Minibinder design against an Actinomycetes flavin reductase family protein

Target sequence: MNNEVAPLGVPAQQNLLTSFRHVMAAVCTPVSVVTTIAGGRPHGTTVSAFASLSINPPMVLVSLDRHSALLTLIRETGAFGLNVLSSGQSALAVNFARKGETKFVNVAWDLKAGVPRLPGTCGFLACDVAEAVAGGDHVVLLGHVRFVEPTGGQPLTYHSREFGTHAALEEATA

Starting 70-residue binder: MSDLTDDELFDALLEAYDRQVEIEAAGEPEEGALTAEEFASFIIDLQFGHDIDDESLARLIRQLEEMRRQ

Folding the sequences together gives this model.
């Protein structure tokens, strides 16, 4: 498809979406899998849009596409797991970007605090949905944190088309 | 292949990724082919709504078309 843009007006409306996506790709983000369980079956989706929201009480937010099958299920269950992936888990990130009902077939998991937990993550949180807030083509779920399991290790990140991890700022010079 | 919807592209990409993972596990990836890691990056870019530059997208489409012909 030939998507010619106007020669002038680089920040014009036809370029806004492209520039927005470009900037967001440059943001280094952690990677998670958000989970729920319905009818005894686990469900999950790869998400980068999550953050700490509140300390007192402990709360997080996660943003899900409003047409996401996972969102539909979480609205029914009222609960979700936030599985913060570790640097060795990029294959899980790819797996949970899939569609359909086979995402857990070859994936180890257990039920912890009422939601699916993936082993080997750098952190796991079990949350109750406090609110669901519309935000354009997404819904932001605000979650009350019921259970937290810090496990340590290096986080999985995604930045400029590459999986990575955290490195402290270099104090030694070349 | 040049008129795939976003959903069709995503499905083709997942299939190519799975195939490439198997090829690399067998130890005989083709020279010049996109790696499983490169396919994974395209998948995640689409999942997160990140921009894919025209050159990278053209390279991906070309590779997917080649794999379809094989």
């Amino acid at each position: 498809m030939n998507n010619e843009v106007a020669p002038l007006g680089v920040p014009a409306q036809q370029n806004l979406l492209t520039s927005f996506r470009h900037v967001m790709a440059a943001v280094c983000t952690p990677v998670s899998v958000v989970t729920t369980i319905a009818g005894g079956r686990p469900h999950g989706t790869t998400v980068s849009a999550f953050a700490s929201l509140s300390i007192n009480p402990p709360m997080v937010l996660v943003s899900l596409d409003r047409h996401s099958a996972l969102l539909t299920l979480i609205r029914e269950t009222g609960a979700f797991g936030l599985n913060v992936l570790s640097s060795g888990q990029s294959a899980l990130a790819v797996n949970f970007a899939r569609k359909g009902e086979t995402k857990f077939v070859n994936v180890a998991w257990d039920l912890k605090a009422g939601v699916p937990r993936l082993p080997g993550t750098c952190g796991f949180l079990a949350c109750d949905v406090a609110e669901a807030v519309a935000g354009g083509d997404h819904v932001v779920l605000l979650g009350h944190v019921r259970f937290v399991e810090p496990t340590g290790g290096q986080p999985l990140t995604y930045h400029s088309r590459e999986f990575g991890t955290h490195a402290a700022l270099e104090e030694a010079t070349a | 292949m040049s008129d795939l919807t976003d959903d069709e592209l995503f499905d083709a990409l997942l299939e190519a990724y799975d195939r490439q993972v198997e090829i690399e596990a067998a130890g005989e990836p083709e020279e010049g082919a996109l790696t499983a890691e490169e396919f994974a990056s395209f998948i995640i870019d689409l999942q997160f709504g990140h921009d894919i530059d025209d050159e990278s997208l053209a390279r991906l489409i070309r590779q997917l078309e080649e794999m379809r012909r094989q």

All structures and effects described here came from computational prediction, and none was measured.

The variant A40->S/H50->Y underperformed the starting design in silico. Binder position 40, in helix 2, only grazed the target's V94 and F163 as either alanine or serine. In the following loop, Y50 lay against the same target residues as the histidine had (M24, A25 and Y158), while the binder's D45 stopped packing against the target's R161. The added hydroxyl groups found no new partners, and the starting design remained the baseline.

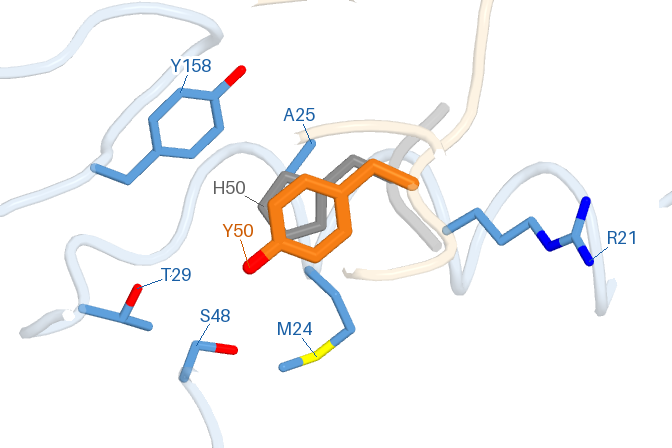
H50->Y near target M24, A25 and Y158, with the old side chain in gray, the new one in orange and target residues in blue. Throughout, dashed lines are the polar contacts of just the one model drawn; only those that persist from model to model count as bonds in the text.

With Y17->Q/F48->M, the modelled interface deteriorated sharply, and the binder could not be placed with confidence. Y17 in helix 1 had rested on the target's V94, and F48 in helix 2 had sat among the target's V31, T46, V47, S48 and Y158. Removing both aromatic rings probably cost too much nonpolar contact, though their shares could not be separated.

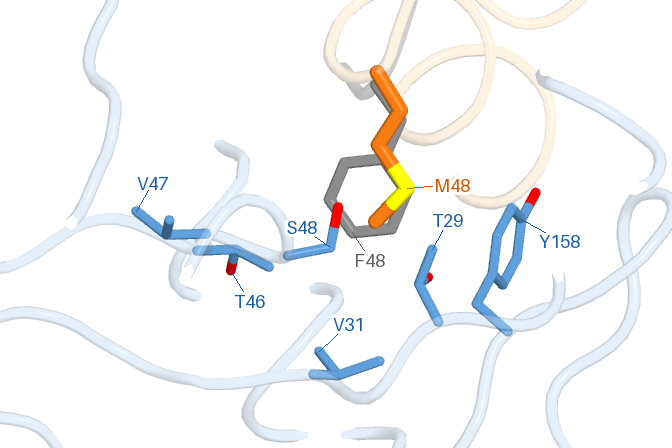
F48->M with target V31, T46, V47, S48 and Y158.

Y17->W/I44->M/Q47->L was computed to be favorable. The larger ring of W17 kept the contact with target V94 and extended to A91. In helix 2, M44 occupied the same hydrophobic patch as the isoleucine, formed by target A93, V94, Y158 and F163. L47 gave up the glutamine's hydrogen bond to the backbone of target T46 and packed against both T46 and A97. Broader nonpolar coverage plausibly outweighed that bond and a lost contact between binder F48 and target V47. All three substitutions entered the baseline.

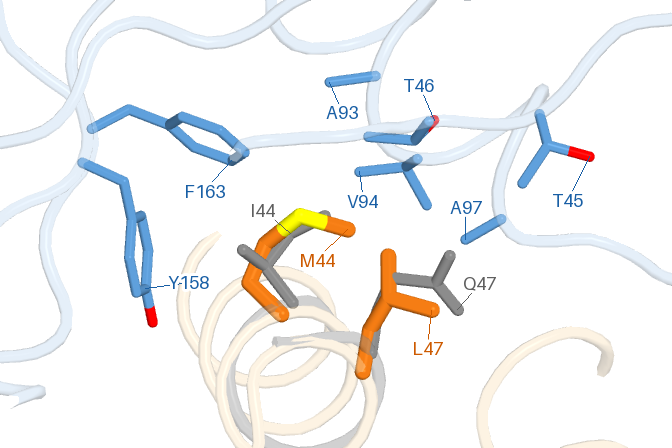
I44->M/Q47->L with target T46, A93, V94, A97, Y158 and F163.

M44->I/D45->S underperformed this new baseline in silico. Isoleucine restored at position 44 touched the same target residues as methionine. S45 still hydrogen bonded to target Y158, but lacked the aspartate's salt bridge and packing with R161. Elsewhere, binder D53 paired with R161, D51 hydrogen bonded to target H22, and F48 reached target V31. These gains did not compensate, which suggested value in the charge at 45, the methionine at 44, or both.

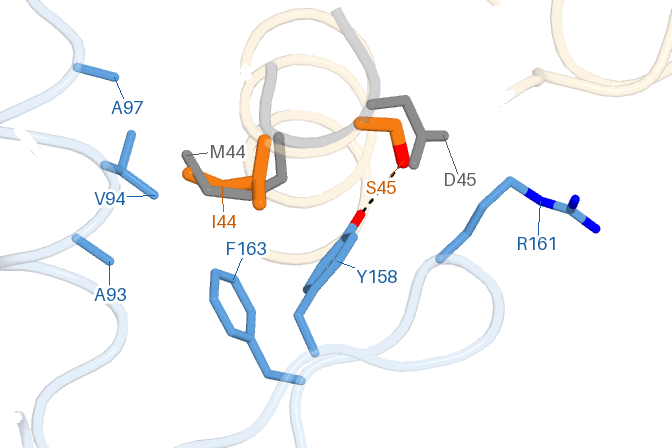
M44->I/D45->S with target A93, V94, Y158, R161 and F163.

The modelled interface also deteriorated with D7->L/F42->Y. In helix 1, D7 had formed a salt bridge with the target's K99, whereas leucine could only lie against the lysine. In helix 2, F42 had packed on target R161, but tyrosine made no lasting contact with the target. Either loss could have accounted for the result.

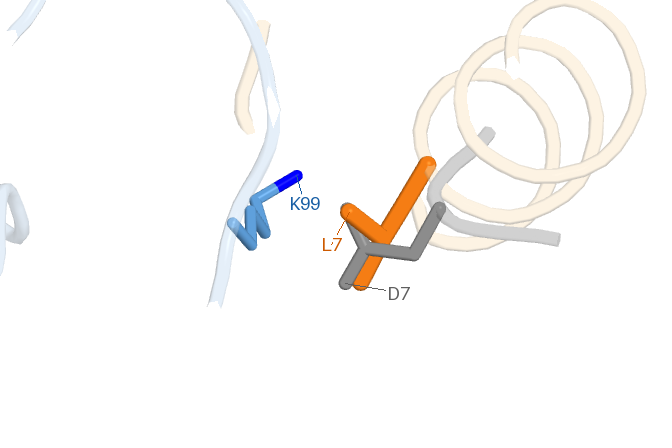
D7->L beside target K99.

F10->I/L13->A outperformed the baseline in silico. The contacts gave little direct explanation: I10 only brushed target A97, on which the phenylalanine had packed, and position 13 had no persistent target contact before or after. However, binder D7 gained packing against target K99, and binder L14 against V94. Smaller side chains may have let helix 1 settle more closely onto the target. Both substitutions were carried forward.

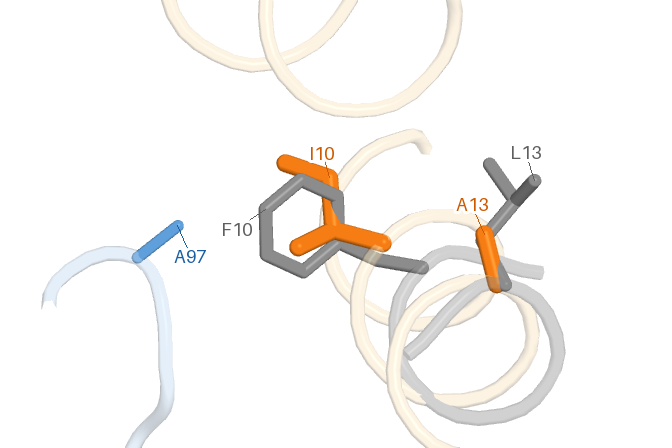
F10->I/L13->A with target A97.

L47->S/D51->E/I52->D was computed to be strongly unfavorable. Serine was too small to reproduce the leucine's packing on target T46 and A97. In the binder's loop, E51 still lay against target R21 and H22, but the backbone-to-backbone hydrogen bond with R21 disappeared. D52 formed a salt bridge to target R161 where isoleucine had made no regular contact. The new charge pair evidently did not offset the other changes.

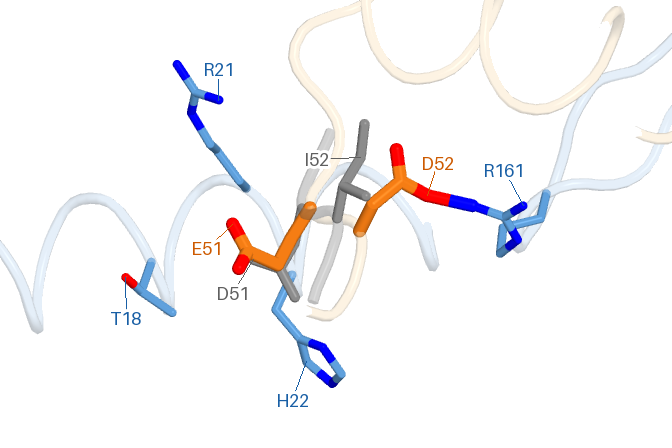
D51->E/I52->D with target T18, R21, H22 and R161.

D7->N/S41->T/F48->Y underperformed by a wide margin in silico. Neutral N7 lost the salt bridge and hardly reached target K99. In helix 2, T41 kept the backbone hydrogen bond to target Y158 but lost the serine's bond to the backbone of R161. Y48 retained target S48 and Y158 but no longer packed on T46, perhaps because its hydroxyl was hard to accommodate. Binder M44 also slipped off target V94.

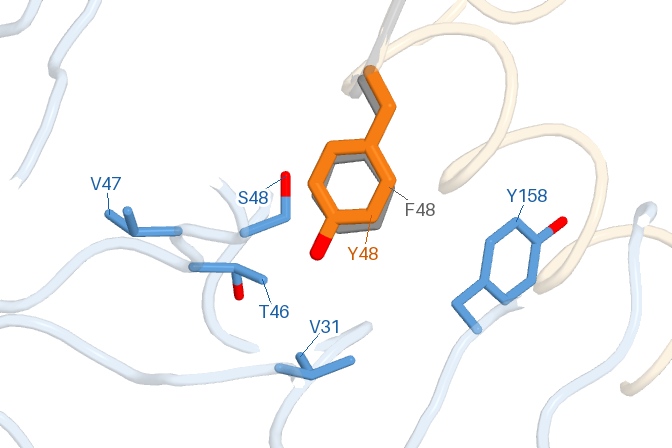
F48->Y with target V31, T46, V47, S48 and Y158.

A40->Y/M44->D made the modelled interface deteriorate severely, leaving no reliable binding pose. Aspartate put a charge where methionine had covered target A93, V94, Y158 and F163, and burying a carboxylate without a partner is generally costly. Tyrosine may also have been too bulky for position 40, where alanine had already skimmed V94 and F163.

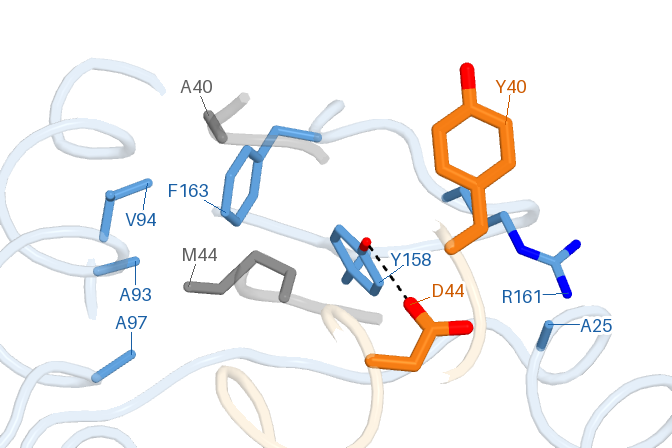
A40->Y/M44->D with target A93, V94, A97, Y158 and F163.

D18->L/S41->H/D45->L was computed to be highly unfavorable, and the prediction settled on no dependable pose. The leucines removed the salt bridges from binder D18, in helix 1, to target R98 and from binder D45 to target R161, along with the hydrogen bond from D45 to target Y158. Histidine replaced a small serine that had fitted closely against Y158 and R161. Much of the polar anchoring was probably lost at once.

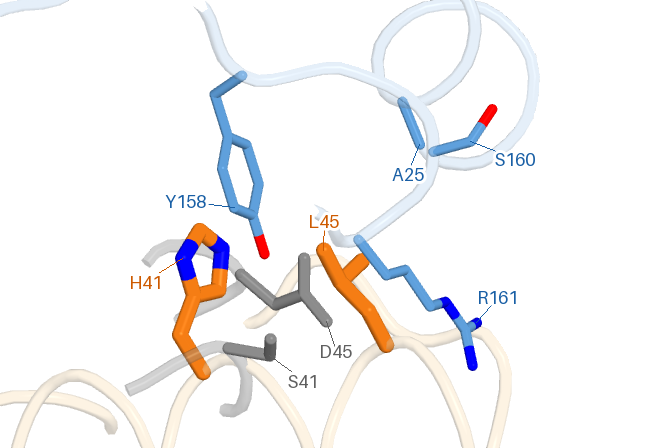
S41->H/D45->L, laid onto the earlier design's pose, with target A25, Y158, S160 and R161.

For W17->Y/F48->Q/H50->A, the modelled interface deteriorated markedly. Y17 kept target V94 but did not reach A91. Q48 made hydrogen bonds to target T29 and S48 and still touched Y158, yet no longer packed on T46 or S48. A50 retained only target A25, losing M24 and Y158. Binder D7, M44 and L47 also lost some packing. The new hydrogen bonds appeared to be a poor exchange for so much ring surface.

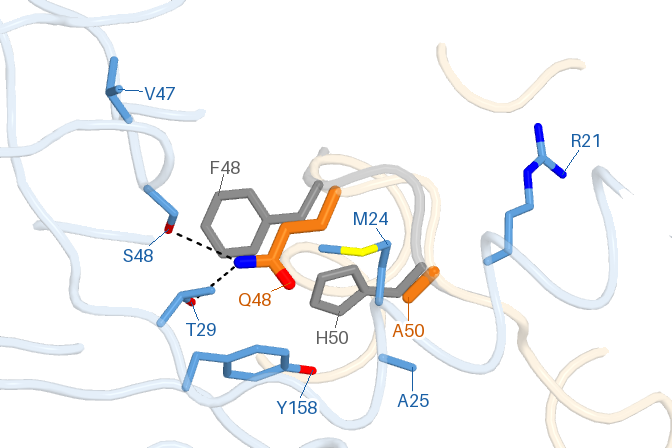
F48->Q/H50->A with target M24, A25, T29, S48 and Y158.

In silico, L14->Q/F48->L fell far short of the baseline. In helix 1, L14 had packed on target V94, A97 and R98. Glutamine hydrogen bonded to R98 and the V94 backbone, but packed only on R98. L48 kept target Y158 and lost T46 and S48, suggesting that hydrophobicity alone could not replace the shape of phenylalanine. Binder A40 gained contact with target V94 as M44 lost it, and D7 packed less against K99.

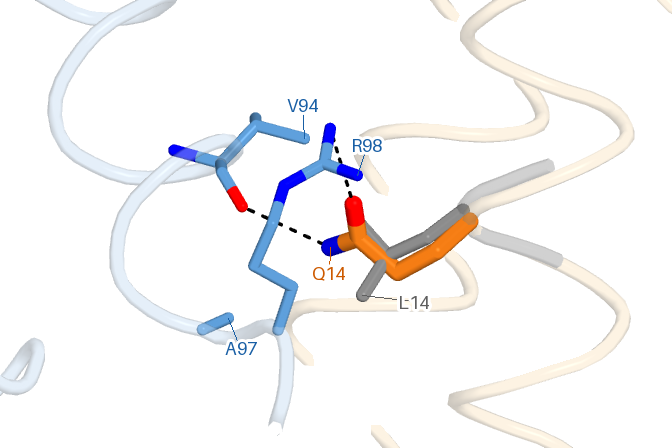
L14->Q with target V94, A97 and R98.

D7->L/D11->S/F48->Y was computed to be very unfavorable. L7 scarcely touched target K99, and serine removed the marginal contact that D11, also in helix 1, had made with it. Both nearby negative charges were therefore gone. As in the earlier variant with Y48, the ring lost target T46 and binder M44 lost V94, although binder I43 now packed on that valine. The repeated pattern hinted that tyrosine shifted how helix 2 sat.

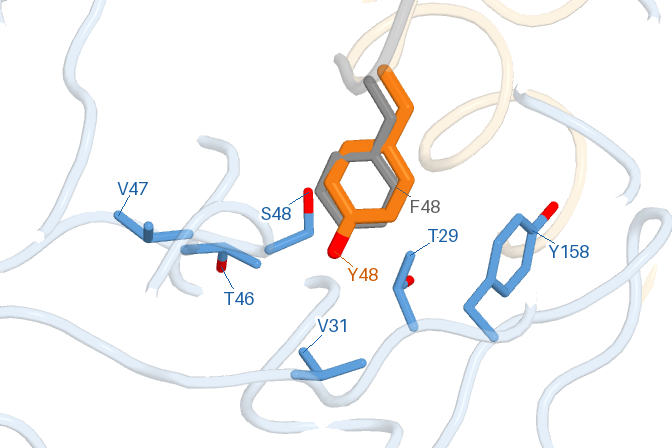
F48->Y with target T29, V31, T46, V47, S48 and Y158.

The modelled interface deteriorated greatly with I10->V/W17->L. Valine, like isoleucine, made only glancing contact with target A97. The clearer change was at position 17, where leucine lost target A91 and hardly met V94, while binder D7 also lost its packing on K99. A large, flat ring seemed necessary to reach this part of the target helix.

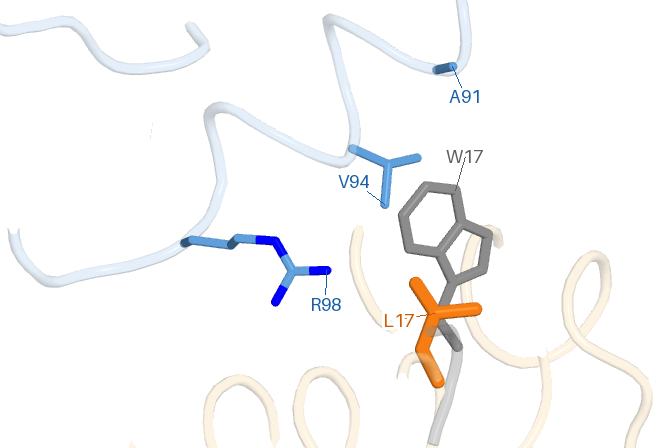
W17->L with target A91, V94 and R98.

D11->W/D18->V/G49->W underperformed badly in silico and yielded no trustworthy pose. It removed the acid near target K99 and the salt bridge to target R98. It also placed a bulky ring at binder G49, a loop residue that had lightly touched target R21. Glycine allows tight approaches and backbone angles that other residues resist, so crowding or loop distortion may have contributed.

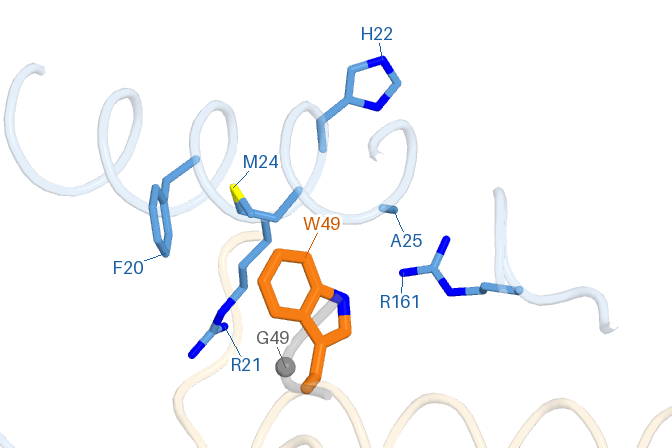
G49->W with target F20, R21, H22, M24 and A25.

D11->L/D18->L/G49->I was likewise computed to be strongly unfavorable, again without a well-defined pose. Aliphatic side chains at these positions could not pair with target K99 or R98 either, and branched isoleucine would have restricted the loop. Because the same positions changed together both times, the loss of the acids could not be distinguished from the loss of the glycine.

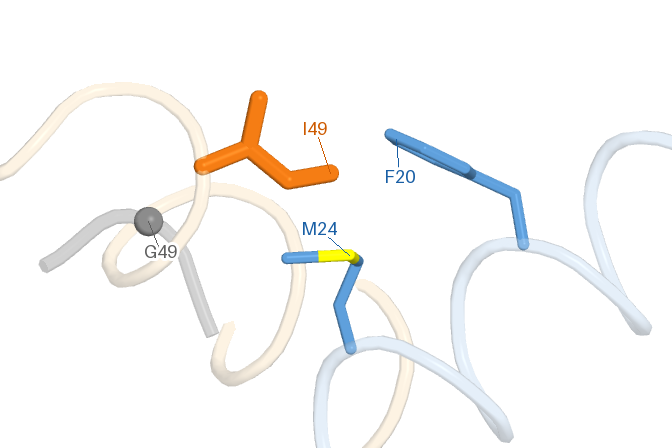
G49->I with target F20 and M24.

With D7->Q/S41->W/I43->N, the modelled interface deteriorated drastically and the binder's placement became uncertain. Glutamine removed the charge that had paired with target K99. Tryptophan probably could not fit where serine had hydrogen bonded to target Y158 and R161. Asparagine put a polar group at a helix 2 position on the fringe of the target's nonpolar V94 and A97.

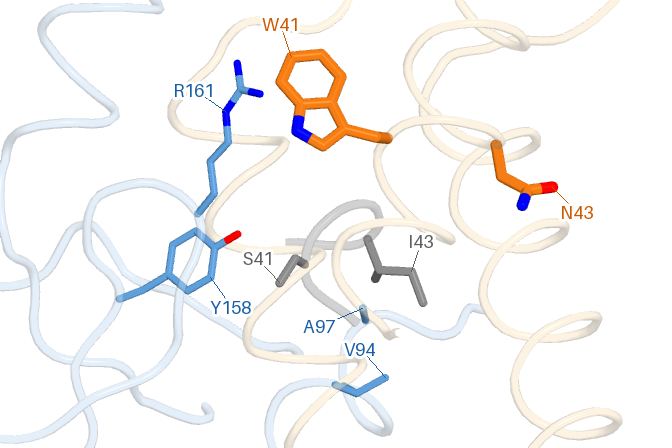
S41->W/I43->N, laid onto the earlier design's pose, with target V94, A97, Y158 and R161.

I10->F/D53->E was computed to be unfavorable. The restored phenylalanine packed on target A97, while loop position 53 had no consistent target contact with either acid. Binder D11 gained a salt bridge to target K99 and I43 packed on V94, but the D7 and L14 packing that had appeared with I10 and A13 was lost. This supported the inference that a smaller residue at 10 helped its neighbors fit.

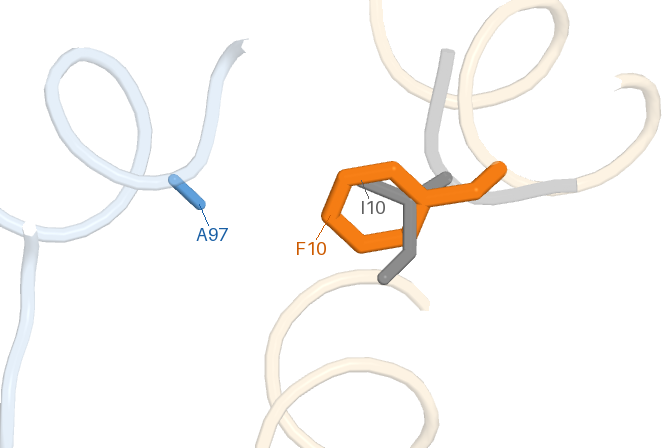
I10->F beside target A97.

The best design overall carried F10->I/L13->A/Y17->W/I44->M/Q47->L. It far outperformed the starting design in silico, and its interface was predicted with confidence.

Final binder: MSDLTDDELIDAALEAWDRQVEIEAAGEPEEGALTAEEFASFIMDLLFGHDIDDESLARLIRQLEEMRRQ

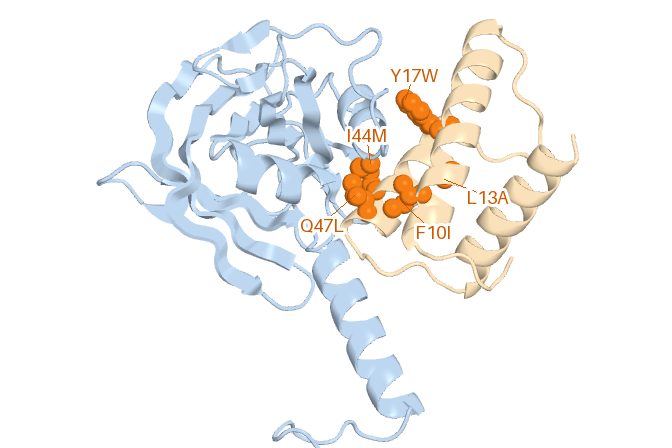
The final complex, with the target in pale blue, the binder in pale orange and side chains that differ from the start as orange spheres.

Taken together, the predictions favored a nonpolar center. Binder L14 and W17 covered the target helix from A91 to R98, M44 filled the patch between V94 and F163, and L47 spanned T46 and A97. Phenylalanine was preferred at binder position 48, against target T46, S48 and Y158, since every variant replacing it fared much worse. Around this center, the predictions favored acids at binder positions 7, 18 and 45, facing target K99, R98 and R161, and a small serine at 41 bonding to Y158 and R161. In the binder's loop, they favored keeping G49, H50 and D51 along the target's R21 to A25.

The predictions disfavored polar or charged replacements in the nonpolar center, smaller side chains at 17, loss of the paired acids, and added bulk at 10, 40, 41 or 49. New hydrogen bonds or salt bridges did not make up for lost packing. Because every variant combined substitutions, these preferences for individual positions remained inferences.